Mutating a minibinder against the UPF0102 protein CP373A1_07090

The target was CP373A1_07090, a UPF0102 protein from Clostridium. Its binding site comprised the N-terminal helix and neighbouring loops and strands.

Target sequence: MKNMKKLLGNHGEDIAANYYLNNGYTILDRNFLIKKGEMDLIVKKNDVIVFVEVKSRSNNSFGTPCESVTFSKQKNIKYLSKYYLTIHNLYNYYVRYDVAEIYFNYYDNSYKLNIISDAFR

Starting binder, 91 residues: HRPGMTKEEREYEKKLDLYAALIQLVIFTQIQMKHAKGGDPENLARLKEIQAEVDAVIREFDAGGDLEEIMKKIEKIAEELMAVMKKIRSQ

The predicted pose of the binder on its target:
Amino acid sequence: MKNMKKLLGNHGEDIAANYYLNNGYTILDRNFLIKKGEMDLIVKKNDVIVFVEVKSRSNNSFGTPCESVTFSKQKNIKYLSKYYLTIHNLYNYYVRYDVAEIYFNYYDNSYKLNIISDAFR
Amino acid sequence: HRPGMTKEEREYEKKLDLYAALIQLVIFTQIQMKHAKGGDPENLARLKEIQAEVDAVIREFDAGGDLEEIMKKIEKIAEELMAVMKKIRSQ
């Protein structure tokens, strides 16, 4: 179910964005897309810019654990972050890479958000 | 499919997946209705239409409707909901 998978991802991104907003961050960009890839969420607080990878899953999809961000994906995120900072003249900021995991529970209509701050360097 | 699964087991898992998707649509539509309050009233009106569509598919599912047709309707509703979500984000 292709569209349901996209919807789940979009909903997870909204949840992650609201988390950062509620914690004093501002949203710099969402779904920043270039030929070499996409950044899900880019946020800022004080002198820190955070590049966030959002991962969503449901507990009724065979209980599959949330996948780690692969080394190849980490390299691509780092490339995209450097590009983003350059084109927006955003130097003099600390850079952090977070993973936001969202686990949807179909049985009680809830979700659990797990933020892995500084997930890789 | 896992190895060794019978046809009945595969159909049961498909039913569970479709039911879970319907529940997801109920939840996500309700969440978006809360986000749409106080904004463009056309968004809330569209979400109420989507909610009615989801309810109708749930009734078809409960009545033992064709799972392939139900899956197609779920996919269409998901696309419609994503379109409204995009509008709400831009406001």

The binder's third helix lay along the target's N-terminal stretch from M1 to D14, while its first helix touched both that stretch and target Y106 and N109. Every structure here was predicted, and each statement about binding was computed from those structures rather than measured. All mutations were in the binder, and each variant was built on the best design so far and compared with it.

1. The first variant combined E13D in helix 1 with I74K in helix 3. E13 had no steady target contact, whereas I74 rested against target M4. Predicted affinity decreased sharply, and the binder could not be placed with confidence. A charge beside the methionine was a plausible cause, though the mutations were not separated.

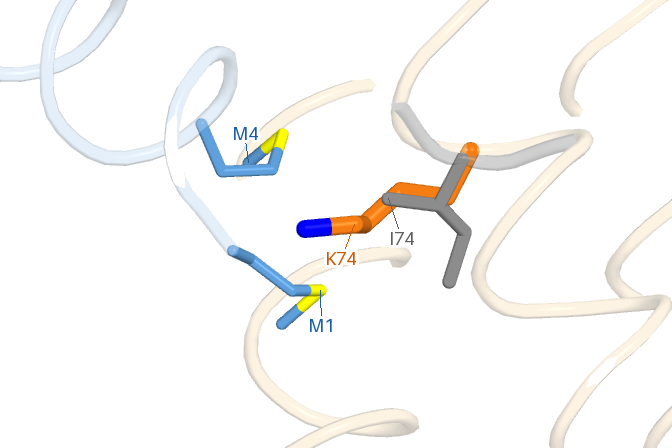
I74K near target M1 and M4, overlaid on the earlier pose, with the old side chain gray, the new one orange and target residues blue. Here and below, any dashes link polar atoms that lie close in one sampled model; the text goes by what most predictions agree on, which may be fewer bonds.

2. E75K reversed the charge of a helix 3 glutamate that hydrogen-bonded to the backbone of target K2, N3 and M4. The variant was predicted to bind far more weakly, with no reliable pose. The first turn of a helix exposes backbone NH groups, which a carboxylate can cap and a lysine cannot, and this probably explained the loss.

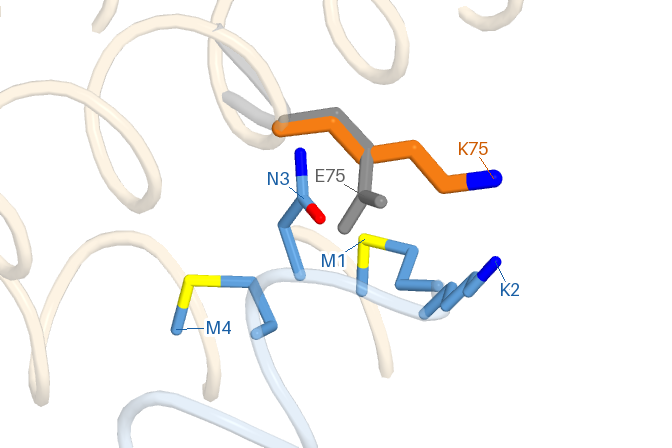
E75K near target M1 to M4, overlaid on the earlier pose.

3. A20V enlarged a helix 1 alanine touching target Y106, and R89Y replaced a helix 3 arginine that formed a salt bridge with target D14 and a hydrogen bond to the N10 backbone. A large decrease in predicted affinity followed, leaving the pose uncertain. Either crowding at the target tyrosine or loss of the charge pair could have contributed.

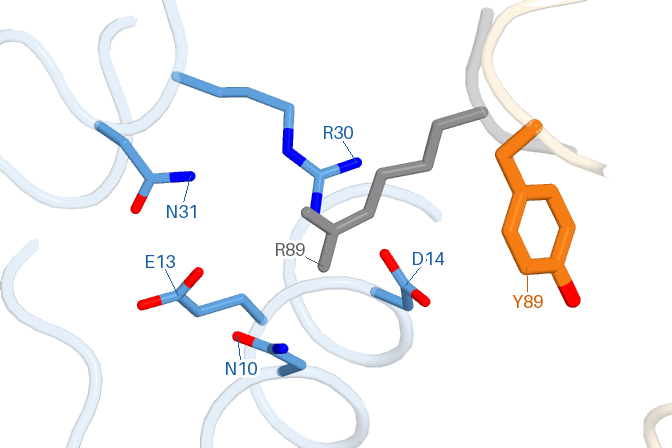
R89Y with target N10, E13, D14, R30 and N31.

4. A20G and L25M altered helix 1 residues lying against target Y106 and M4, respectively. Binding was predicted to be much weaker, and no dependable complex emerged. Glycine may have loosened the helix, or the flexible methionine may have fitted less well than leucine.

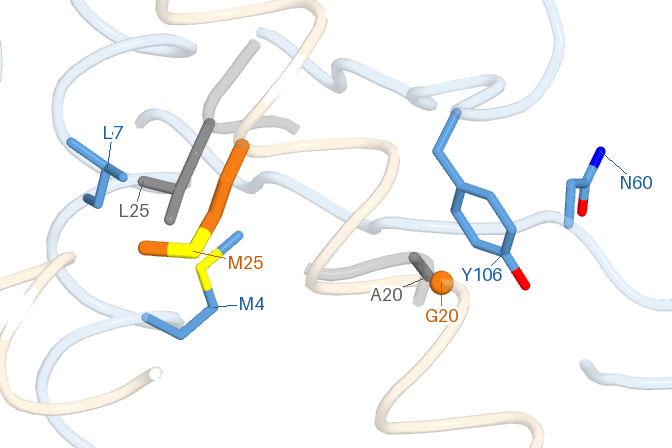
L25M and A20G with target M4, L7, N60 and Y106.

5. I74A, alone, shortened the side chain resting on target M4. Predicted affinity decreased, and the binder's placement was uncertain. Together with variant 1, this suggested that the position needed a sizeable nonpolar group.

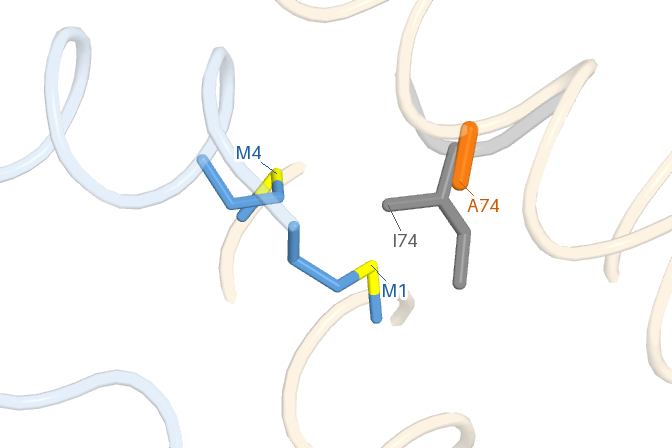
I74A with target M1 and M4.

6. L25I moved the branch point of the leucine beside target M4, while F28A removed a helix 1 ring touching target L7 and H11. The pair was predicted to bind far more weakly and gave no trustworthy pose. Lost aromatic packing seemed a likely reason, but L25I could not be excluded.

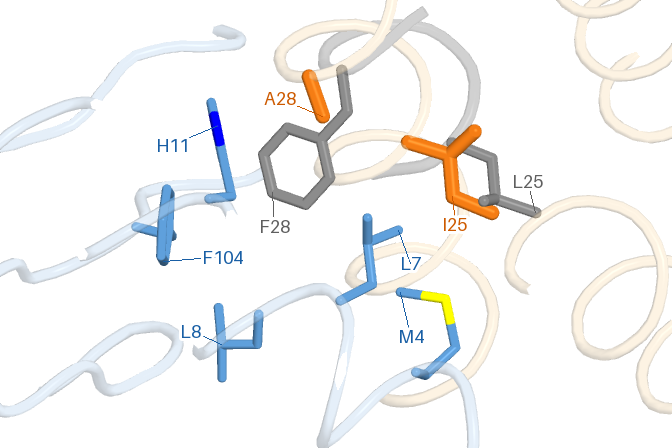
F28A and L25I with target M4, L7, L8, H11 and F104.

7. D17N in helix 1 and E79R in helix 3 changed peripheral residues: D17 grazed target M1, N60 and F62, and E79 grazed target N3. Predicted affinity decreased steeply, without a settled pose. Such faint contacts did not explain the result.

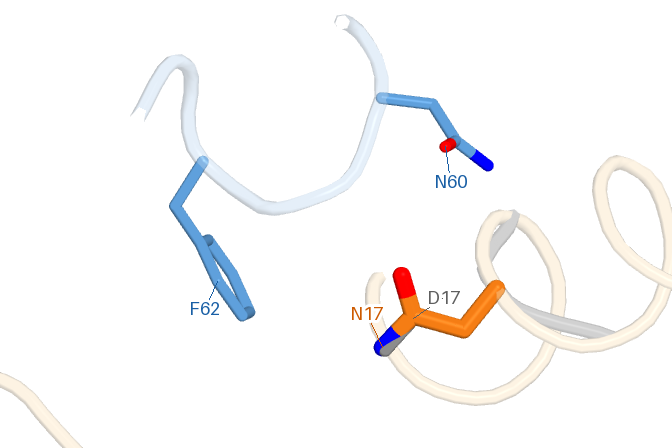
D17N near target N60 and F62, overlaid on the earlier pose.

8. E75Q substituted a neutral amide for the carboxylate bonded to the backbone of target K2 to M4. This variant was predicted to bind much more weakly and could not be positioned reliably. Since glutamine nearly matches glutamate in shape, the negative charge itself appeared to matter.

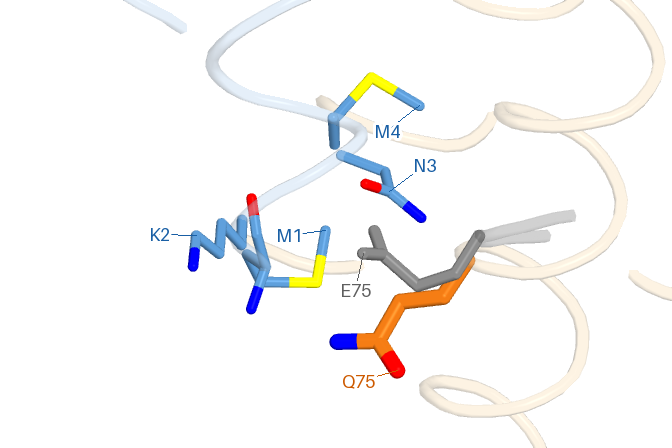
E75Q with target M1 to M4.

9. L81F enlarged a helix 3 leucine touching target L7, and R89L removed the arginine paired with target D14. The decrease in predicted affinity was large, and the pose was unresolved. As in variant 3, the missing salt bridge was a candidate cause, although the new ring might also have been too bulky.

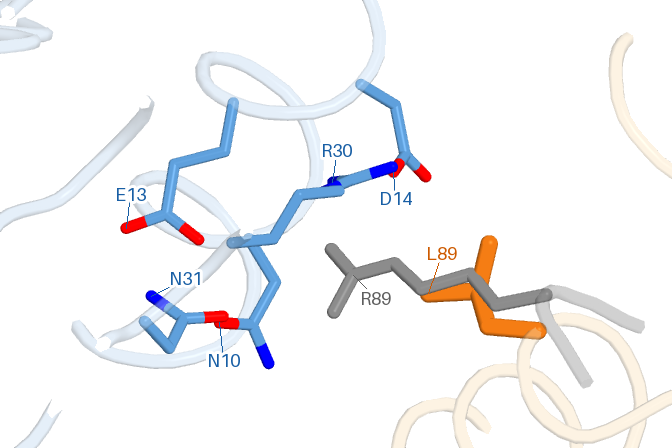
R89L near target N10, D14 and R30, overlaid on the earlier pose.

10. Q24L and Q32E replaced helix 1 glutamines, the first lying against target Y106 and the second just reaching target D14. Predicted affinity increased, and both mutations were carried forward. L24 nestled against target M4 and F62, E32 hydrogen-bonded to target H11, and binder I23 gained contact with target Y106. Better nonpolar packing, the new hydrogen bond or both may have outweighed the like charges of E32 and target D14.

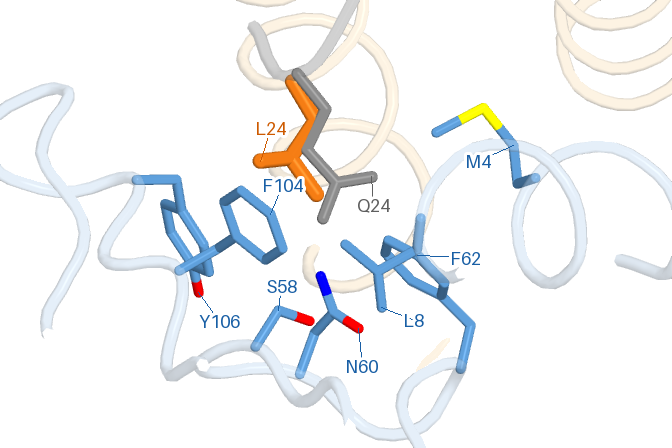
Q24L with target M4, L8, F62, F104 and Y106.

11. D17S shortened an aspartate that now hydrogen-bonded to target S61, and A78Q lengthened a helix 3 alanine set against target N3 and M4. Far weaker binding was predicted, with no convincing pose. Glutamine may have lacked room between the helices, though its effect was not isolated.

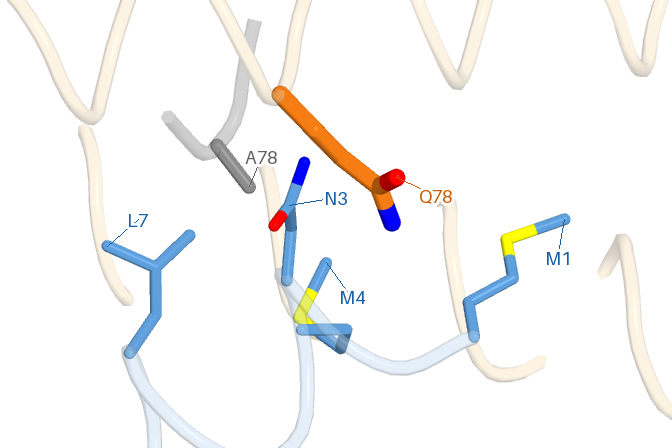
A78Q with target M1, N3, M4 and L7.

12. E75K was tried on the updated design, where the glutamate still held the backbone of target K2 to M4. Once more, predicted affinity decreased greatly and the placement was unreliable. The helix 1 changes apparently could not compensate for losing the cap.

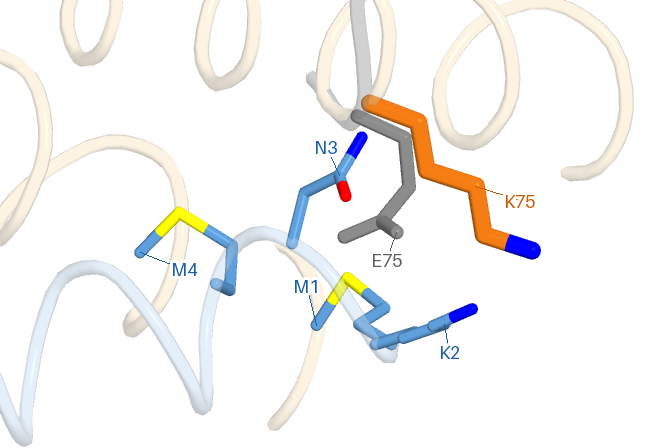
E75K beside target M1 to M4, overlaid on the earlier pose.

13. D17L put a nonpolar side chain in place of the aspartate bonded to target S61. Predicted affinity was about the same, so D17 stayed. The leucine met target F62, but binder A20 and A21 lost touch with target N60 and M1, respectively, perhaps offsetting the gain. The aspartate thus seemed dispensable, casting some suspicion on the partner mutations in variants 7 and 11.

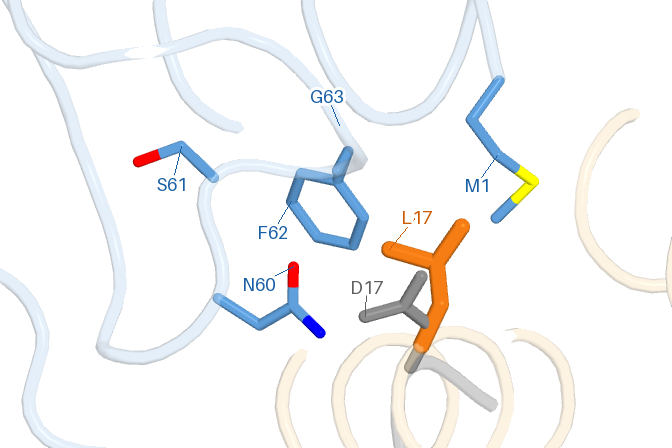
D17L with target M1, N60, S61, F62 and G63.

14. M71Q made a helix 3 contact with target M1 more polar, and E75V removed the carboxylate at the start of the target helix. The variant was predicted to bind far more weakly, and its pose was doubtful. Valine's inability to cap the helix fitted the earlier results, although M71Q may have added to the loss.

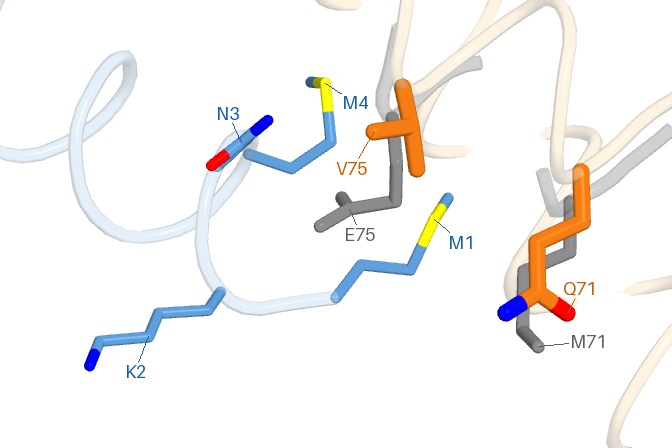
E75V and M71Q with target M1 to M4.

15. E75D shortened the acid bonded to the backbone of target K2 to M4. There was little change in predicted affinity, and E75 was retained. Aspartate kept the bonds to target N3 and M4, though not K2. Nearby binder residues gained packing, while E32 lost its bond to target H11. Charge appeared to matter more than length at position 75.

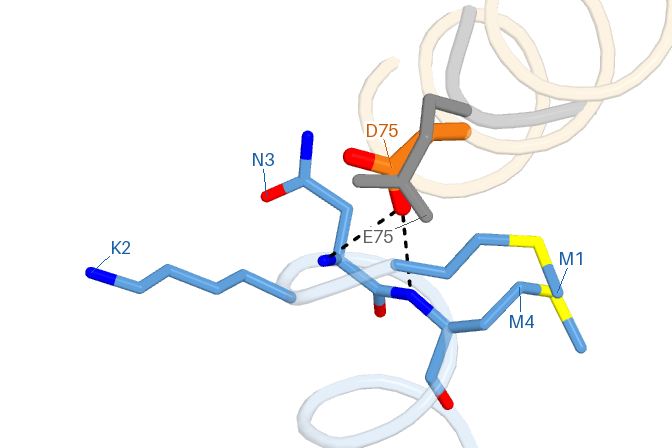
E75D with target M1 to M4.

16. I27G removed a helix 1 side chain that leaned on target N109. The variant was predicted to bind more tightly and became the best design so far. Glycine scarcely reached N109, but binder D17 gained a hydrogen bond to target N60, and binder A21 met target F62. Although glycine usually destabilizes helices, removing bulk may have let this one settle closer to the target loop.

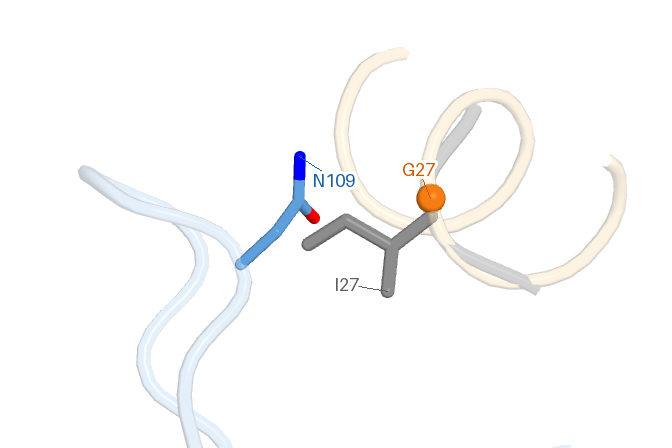
I27G with target N109.

17. A56E changed a helix 2 residue with no steady target contact, and E75D again shortened the acid capping the target helix. Predicted affinity held roughly level, and neither mutation was kept. D75 bonded to the backbone of target K2, N3 and M4. Elsewhere, gains and losses may have cancelled: binder I74, for example, traded target M4 for M1.

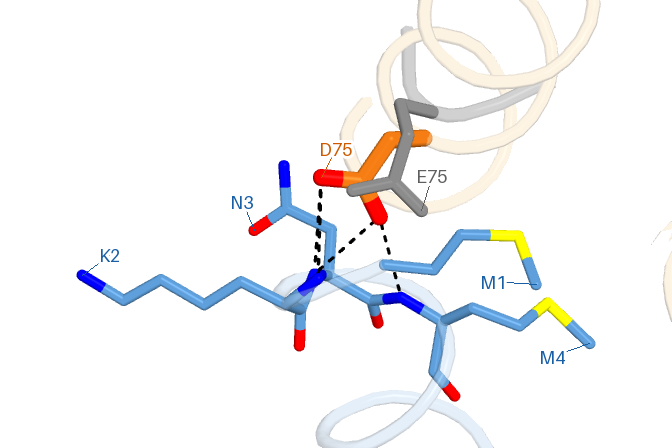
E75D beside target M1 to M4.

18. E32N replaced the glutamate bonded to target H11, and E75Y put an aromatic ring at the position capping target K2 to M4. Predicted affinity decreased markedly, with no reliable complex. The effect of E32N was not isolated, but every variant lacking an acid at position 75 had fared similarly.

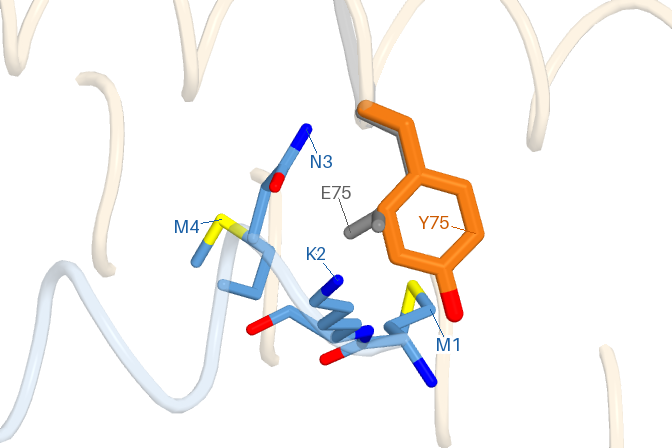
E75Y near target M1 to M4, overlaid on the earlier pose.

19. I23K in helix 1 and M85H in helix 3 replaced nonpolar residues then touching target Y106 and H11, respectively. Tighter binding was predicted, and both were kept. K23 still lay against Y106, and its backbone hydrogen-bonded to target N109. H85 touched target N10 and hydrogen-bonded to target D14. Polar residues plausibly suited these edges of the site, though neither could be credited alone.

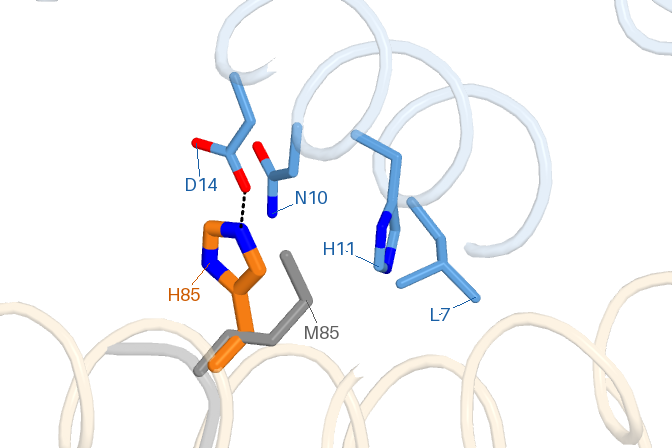
M85H with target L7, N10, H11 and D14.

The best design overall was variant 19, carrying I23K, Q24L, I27G, Q32E and M85H. It was predicted to bind far more tightly than the start, through a confidently modelled interface.

Final sequence: HRPGMTKEEREYEKKLDLYAALKLLVGFTQIEMKHAKGGDPENLARLKEIQAEVDAVIREFDAGGDLEEIMKKIEKIAEELMAVHKKIRSQ

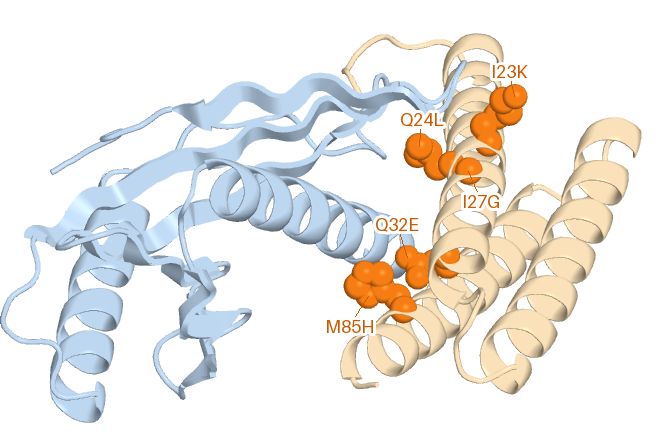
The final complex, with the target pale blue, the binder pale orange and side chains that differ from the start as orange spheres.

Most clearly, the predictions favored an acid at binder position 75 to cap the target's N-terminal helix. Glutamate and aspartate served about equally, whereas glutamine or lysine alone brought a large predicted loss. Around this anchor they favored nonpolar packing: binder L18 and M71 on target M1, binder L24, L25 and I74 around target M4, and binder F28, L81 and M82 along target L7. Of these, only the need for bulk at position 74 was tested alone.

At the edges, the predictions favored glycine over isoleucine at binder position 27 and tolerated aspartate or leucine at 17. Paired mutations gave more tentative support to alanines at 20 and 78, lysine at 23, glutamate at 32 beside target H11, and histidine at 85 and arginine at 89 facing target D14. The changes to avoid, by these predictions, were removing the acid at 75 and shrinking the side chain at 74, and probably also placing a charge beside target M4, stripping the ring from 28 or breaking the salt bridge at 89.